# Reading a nanobody interface on BolA-like protein 2

The surface this nanobody covers on BolA-like protein 2 spans a run of strands bearing exposed acidic side chains, parts of two helices and the C-terminal tail.

Target sequence: MELSADYLREKLRQDLEAEHVEVEDTTLNRCATSFRVLVVSAKFEGKPLLQRHRLVNECLAEELPHIHAFEQKTLTPEQWTRQRRE

Starting nanobody: QVQLVESGGGLVQAGGSLRLSCAASGIISSSGVMAWYRQDPGKQRALVARISSGGRTDYDDSVKGRFTISRDNAKNTVHLQMNSLKPEDTAVYYCNAHSEWSGRDYWGQGTQVTVSS

Here is the predicted structure of the unmutated complex.
């Protein structure tokens, strides 16, 4: 199965009940598959960064072994409101 | 790296309609702000319509009531329905998406809209 930004976005949106998701395919030419993601979810509230990242990693447990480089930003809705562009 | 792909432009008579569409070609997927801009020869790109992640829309005064921006949440695509077209709507139209991860804007290559009288 070939991983895509759209597949990852929809999976993260559904599984984490995210109000916002951005996924970018950062794979360089002929390099192993790489992605960066920004996820906004109330499920991150009250959690330190490592626990937020664990939630994402658990959501993508089947996909991550096939991803060479994976970067993530995990925001609460409050953090998102302060950061987002209108 | 990432390039948005516009479609739906063309030649139409005044009073007619066109529907522009824009999609990231599978490289970026975002529910962030998306927009349509136009560019006239020798000028900077100007905002025509914008839709936020929450669905809030904003329009240039010259197109209000005639153009409608919408988005397909499942496909991260944006559309511009252009009704009651006028010759002054003639321009190259560009799709724009803002990345909240990087703070950068992504653009398409543009699609020509030509409205004849």
């Amino acid at each position: 199965m070939e991983l895509s930004a759209d597949y990852l976005r929809e999976k993260l949106r559904q599984d984490l009940e995210a109000e916002h998701v951005e996924v970018e395919d950062t794979t360089l030419n002929r390099c192993a598959t790489s992605f960066r993601v920004l996820v906004v979810s109330a499920k991150f509230e009250g959690k330190p960064l490592l626990q937020r990242h664990r939630l994402v990693n658990e959501c993508l447990a089947e996909e991550l072994p096939h991803i060479h480089a994976f970067e993530q930003k995990t925001l609460t809705p409050e953090q998102w409101t302060r950061q987002r562009r209108e | 790296q990432v390039q948005l792909v516009e479609s739906g432009g063309g030649l139409v008579q005044a009073g007619g309609s066109l529907r522009l569409s824009c999609a990231a070609s599978g490289i970026i997927s975002s529910s962030g702000v998306m927009a349509w801009y136009r560019q006239d020869p020798g000028k900077q790109r100007a905002l025509v319509a914008r839709i936020s992640s929450g669905g809030r829309t904003d329009y240039d005064d010259s197109v209000k009531g005639r153009f409608t921006i919408s988005r397909d949440n499942a496909k991260n695509t944006v559309h511009l329905q252009m009704n009651s077209l006028k010759p002054e709507d003639t321009a190259v139209y560009y799709c724009n998406a803002h990345s909240e991860w990087s703070g950068r804007d992504y653009w398409g290559q543009g699609t020509q809209v030509t409205v004849s009288s």

Numbering is sequential along each chain, not by an antibody scheme. Nothing here is measured in a lab: structures are modelled, and every effect is called from the predicted interface.

Initially, the binder's CDR1 lies by target A5, D6, R9 and the H20–D25 strand, while CDR3 reaches E22, R36–L38, K73 and the tail. Each design makes replacements in the binder and is compared with the parent sequence, the best so far.

## Design 1: S53F and E100Q

In your opinion, do S53F and E100Q push predicted affinity up or down?

Result: Neither, it seems, so the parent sequence stays. In CDR3, Q100 keeps glutamate's backbone hydrogen bonds with target E22 and R85. In CDR2, S53 only grazes target W80 and R84, and F53 finds no lasting partner.

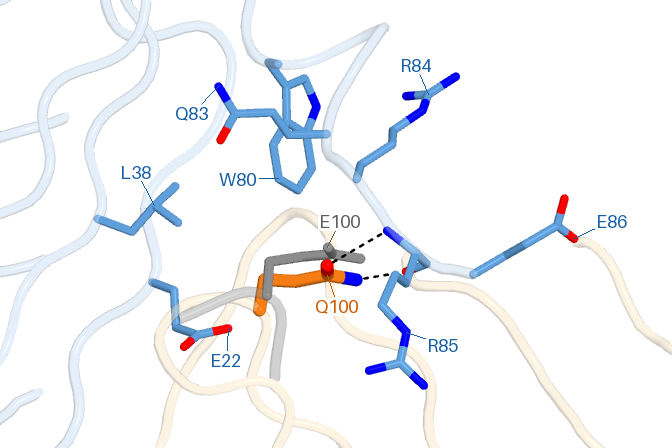
E100Q near target E22, W80 and R85, with the old side chain gray, the new one orange and target residues blue. Only one of the repeated predictions is pictured each time, with dashes for its possible hydrogen bonds; a bond that most other predictions lack is treated as absent in the text.

## Design 2: I28S and S53F

What is the predicted effect of I28S with S53F?

Result: Positive, and both are carried forward. In CDR1, I28 merely brushes the target, whereas S28 hydrogen-bonds to target D6 and R9 and pairs backbones with V23. A hydroxyl plausibly suits this charged helix face. F53 still lacks steady contact, but neither replacement is isolated.

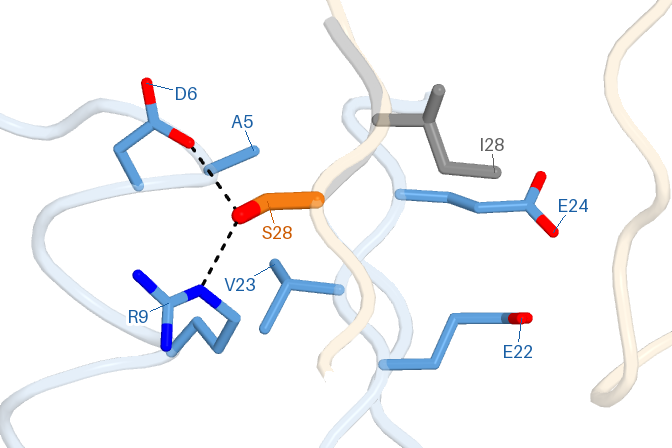
I28S beside target D6, R9 and V23.

## Design 3: E100H

If we introduce E100H, should we expect improvement?

Result: Yes, and it joins the parent sequence. Like glutamate, histidine touches target W80 and bonds to E22 through its backbone. It drops a bond to Q83 but adds another to E22, one to R85's backbone and packing against R84. Since glutamine brought no gain in design 1, the ring probably offers more than charge removal.

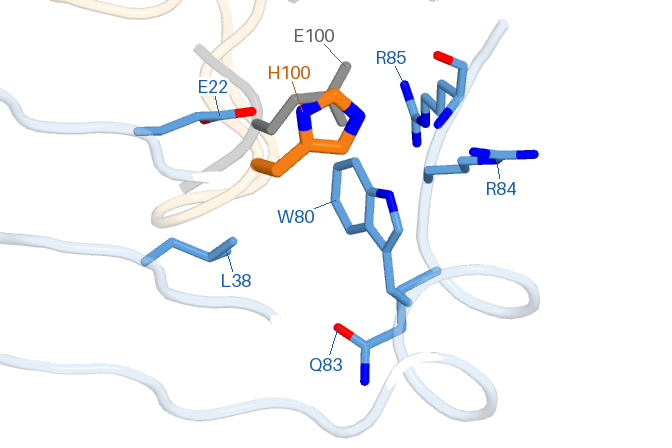
E100H among target E22, W80, R84 and R85.

## Design 4: F53G and S99A

Can you tell whether the F53G, S99A variant loses or gains predicted affinity?

Result: It loses, and is set aside. F53 now rests against target H20, W80 and R84, contacts that glycine gives up. In CDR3, alanine still touches target E24 but lacks serine's hydrogen bond to it. Either loss could be responsible.

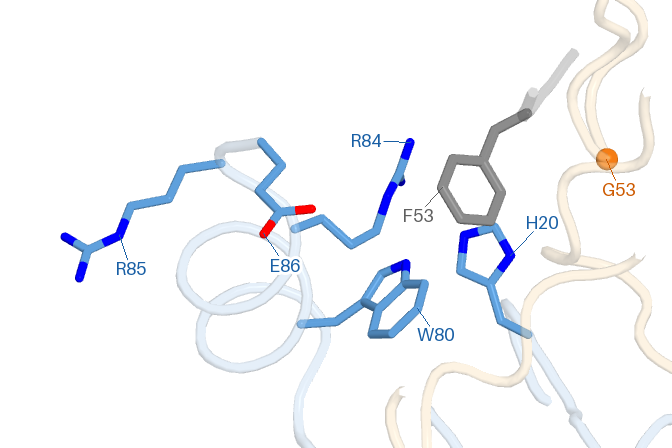
F53G near target H20, W80 and R84.

## Design 5: G32Q

Does G32Q leave predicted binding intact?

Result: Yes, and improves it, so Q32 is kept. This CDR1 glycine hardly reaches target H20, while glutamine lies against E22, and neighboring binder V33 picks up target E86. A long, neutral side chain appears to bridge a gap.

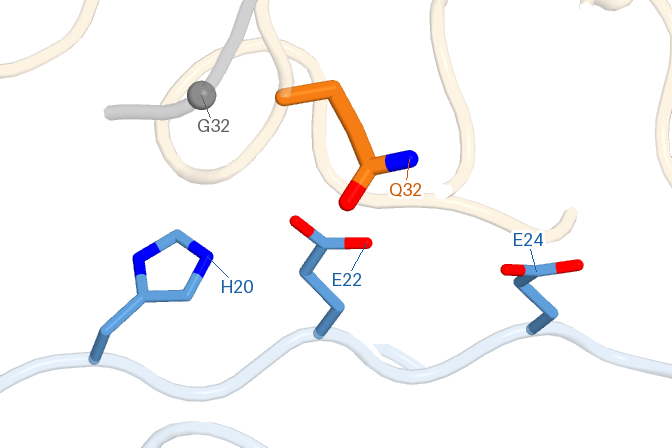
G32Q beside target H20 and E22.

## Design 6: G26A

Would you say G26A moves predicted affinity up or down?

Result: Down, so glycine stays. Both residues pair backbones with target D25, but binder Q1 loses its bond to D25, and S52 and F53 leave target E86. The added methyl may constrain the start of CDR1.

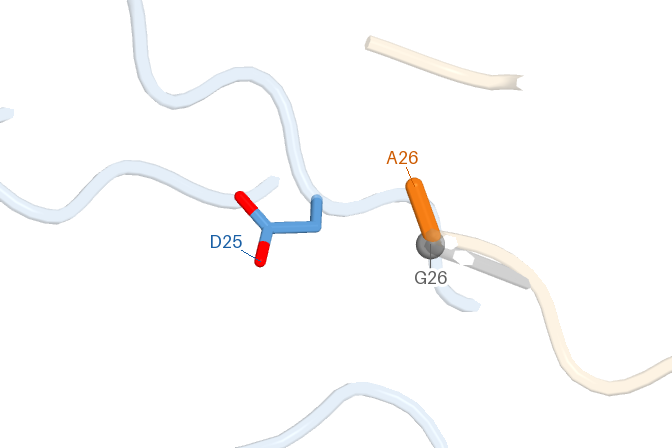
G26A beside target D25.

## Design 7: F53M

What effect is F53M predicted to have on binding?

Result: Neutral, and the parent sequence stands. Methionine retains phenylalanine's packing against target H20 and W80, though not E86. An aromatic ring seems unnecessary here.

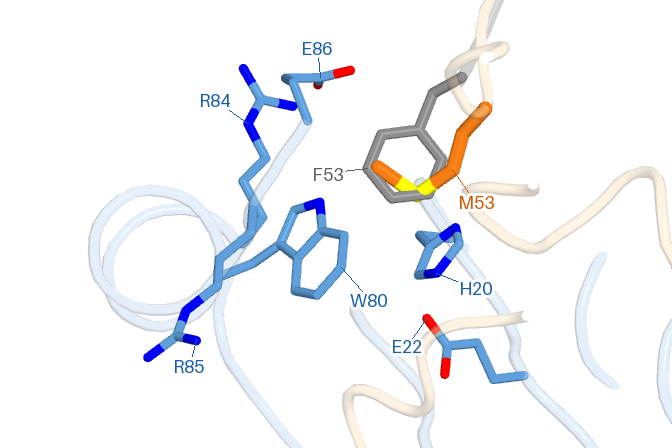
F53M near target H20, W80 and E86.

## Design 8: F53N and S99T

With F53N and S99T, should we expect a better binder?

Result: No, expect a large decline; neither is kept. N53 hydrogen-bonds to target H20 but leaves W80 and E86. T99 touches target E24 without serine's hydrogen bond. Design 4 loses that same bond, which suggests it matters, although both designs also alter position 53.

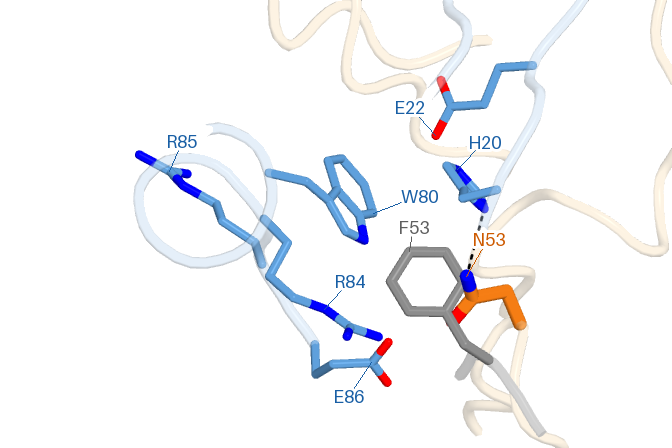
F53N near target H20, W80 and E86.

## Design 9: S52W and F53T

Does the S52W, F53T variant gain or lose predicted affinity?

Result: It gains, and becomes the parent sequence. S52 touches only target E86, while tryptophan covers both R85 and E86. T53 surrenders phenylalanine's packing and just skims target H20. A broad ring against the tail may compensate, but the contributions are not separated.

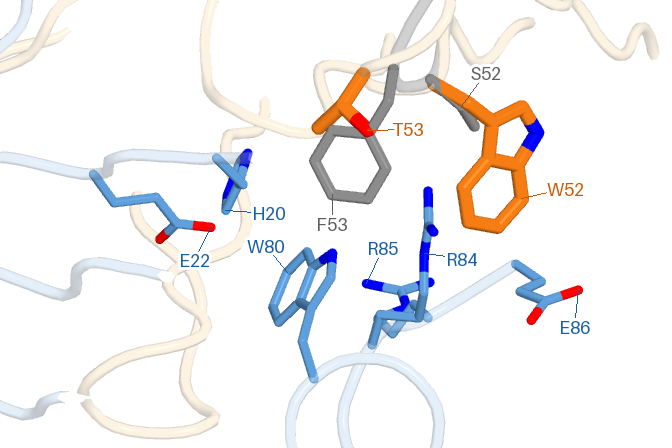
S52W and F53T near target H20, W80, R85 and E86.

## Design 10: R56Y

Is predicted binding preserved with R56Y?

Result: No, it is badly impaired, so arginine stays. In CDR2, R56 has only marginal contact with target E86, and tyrosine has none that lasts. Binder H98 and H100 also lose hydrogen bonds to target R85. The positive charge may help position the tail, but direct contacts hardly explain so large a drop.

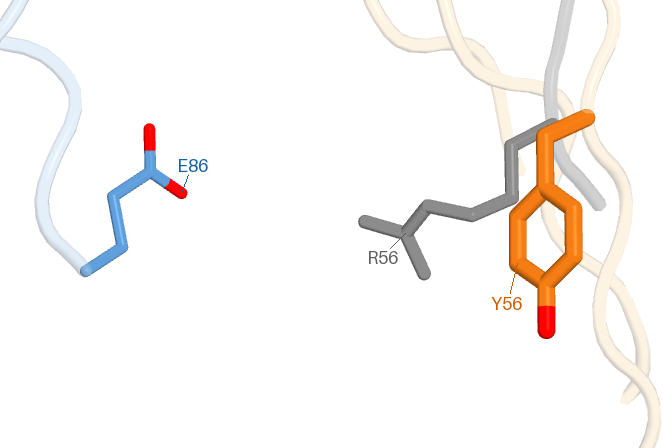
R56Y near target E86.

## Design 11: G26W and Y106E

Which way do you think G26W and Y106E push predicted affinity?

Result: Far down, and both are dropped. The binder shifts, with W26 lying against target E24 instead of pairing backbones with D25. In CDR3, Y106 hydrogen-bonds to target E24 and R36, whereas glutamate holds neither. Bulk at 26 and repulsion from E24 are both plausible causes.

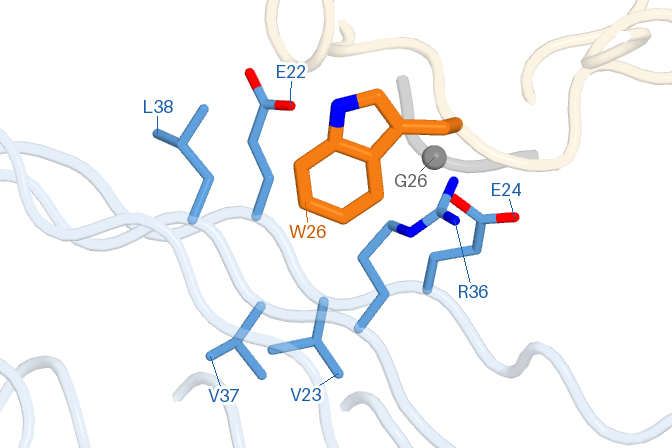
G26W near target E22, V23 and E24, with the parent superimposed on the variant.

## Design 12: S28I and W52S

How do S28I and W52S affect predicted binding?

Result: Neutral, so the parent sequence is retained. I28 trades hydrogen bonds with target D6 and R9 for packing against them and A5. S52 leaves target R85 and scarcely meets E86. Both restore starting residues, suggesting that neither S28 nor W52 is essential in this background.

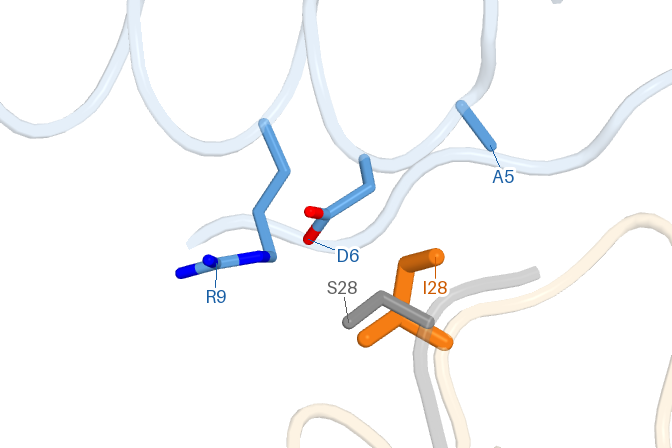
S28I beside target A5, D6 and R9.

## Design 13: S31G

If we introduce S31G, is improvement expected?

Result: No, expect a steep decline; serine stays. In CDR1, S31 hydrogen-bonds to the backbone of target V21, while glycine only brushes that region. The hydroxyl probably fastens the loop to the strand, and glycine may also loosen the loop.

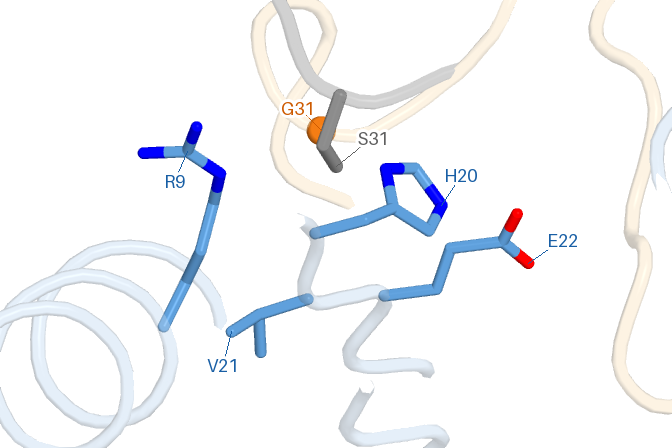
S31G near target H20, V21 and E22.

## Design 14: W101F

Can you say whether W101F costs or adds predicted affinity?

Result: Neither, and tryptophan is retained. Phenylalanine keeps the packing against target R36, V37, E71 and K73, swaps L38 for Q72, and loses the hydrogen bond to V37's backbone. Aromatic coverage apparently matters more than that bond.

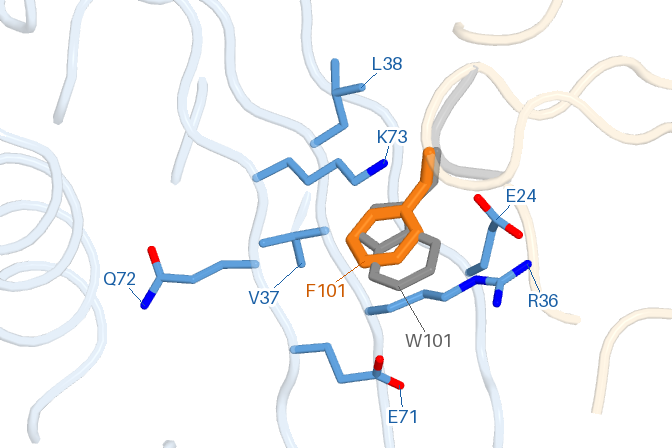
W101F among target R36, V37, L38, E71 and K73.

## Design 15: S31V and S102Q

Do S31V and S102Q leave predicted binding intact?

Result: No, it suffers severely, and both are discarded. The model cannot place this binder reliably, so new contacts are unknown. Valine lacks the hydroxyl that bonds to target V21, while CDR3's S102 only grazes target R36. Design 13 makes position 31 the likelier cause, without clearing S102Q.

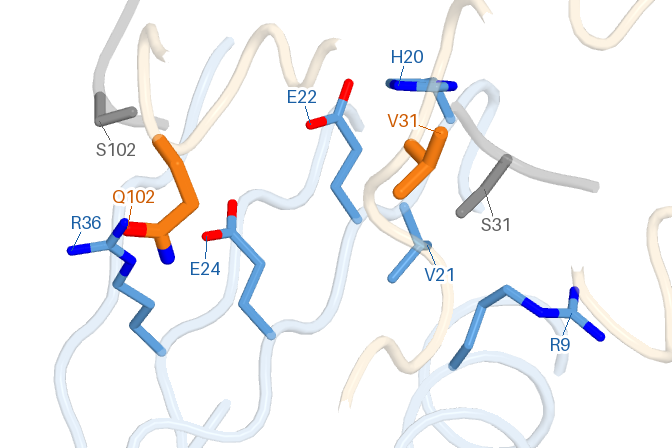
S31V and S102Q near target V21 and R36, with the variant overlaid on the parent's pose.

## Design 16: Q32T

In your view, does Q32T raise or lower predicted affinity?

Result: It lowers it sharply, so glutamine stays. Q32 lies against target E22, but threonine makes no stable contact. Like the original glycine, it is probably too short.

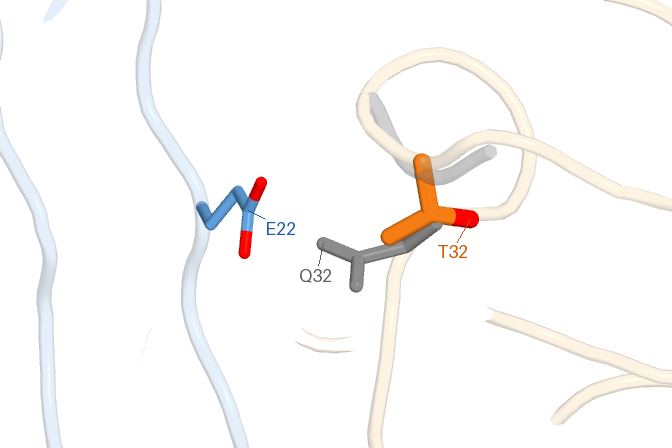
Q32T near target E22.

## Design 17: R50D

What is the predicted effect of R50D?

Result: Strongly negative, and arginine is kept. In CDR2, R50 sits near the like-charged target R85, and aspartate instead forms a salt bridge with R84. However, the binder shifts, and its Q1 and V2 lose their hold on target E24, D25 and T27. The local gain seems to cost the wider fit.

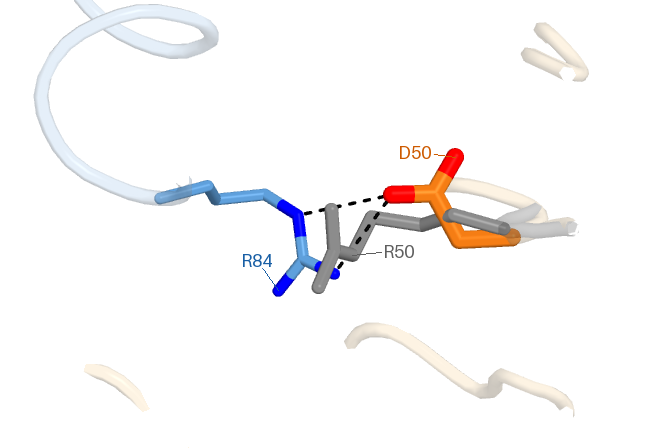
R50D near target R84, with the parent superimposed on the variant.

## Design 18: I27E and S31E

Should we expect I27E and S31E to improve the binder?

Result: No, expect a major decline; neither is kept. No trustworthy pose emerges. In the parent sequence, I27 rests against target E24 and S31 bonds to V21's backbone. Two glutamates beside this acidic strand probably meet repulsion, though their shares are unknown.

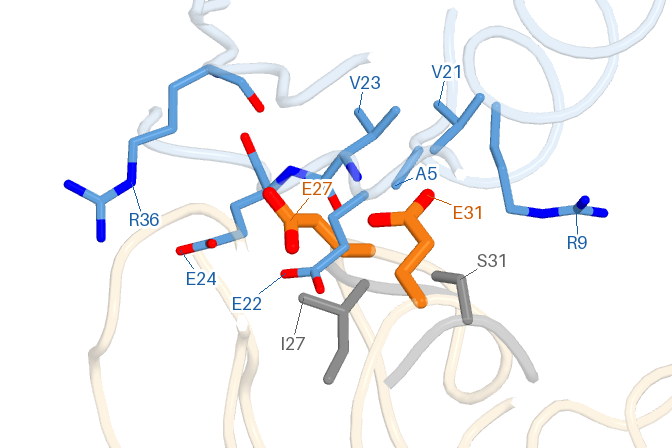
I27E and S31E near target V21, E22 and E24, with the variant overlaid on the parent's pose.

## What this target wants from a binder

The best overall is design 9, which carries I28S, G32Q, S52W, S53T and E100H. Its modelled interface is confident, and it is predicted to bind far better than the starting nanobody.

Final sequence: QVQLVESGGGLVQAGGSLRLSCAASGISSSSQVMAWYRQDPGKQRALVARIWTGGRTDYDDSVKGRFTISRDNAKNTVHLQMNSLKPEDTAVYYCNAHSHWSGRDYWGQGTQVTVSS

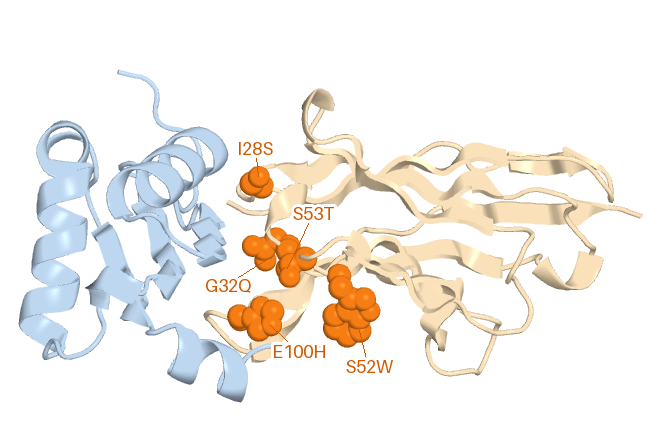
The final complex, with the target pale blue, the binder pale orange and side chains that differ from the start as orange spheres.

Along the target's V21–D25 strand, the predictions favor glycine at binder position 26, serine at 31, the reach of glutamine at 32, and histidine at 100, between target E22 and the tail. Binder position 101 takes either tested aromatic against target R36, V37 and K73. Around target E24, they favor keeping binder I27, S99 and Y106, though that evidence comes from paired replacements. Binder positions 28, 52 and 53 appear more accommodating.

The predictions argue against placing acids beside the acidic strand, enlarging binder G26, shortening Q32 or removing S31's hydroxyl. They also favor keeping binder R50 and R56 near the tail, because even a new salt bridge can come with a poorer overall fit.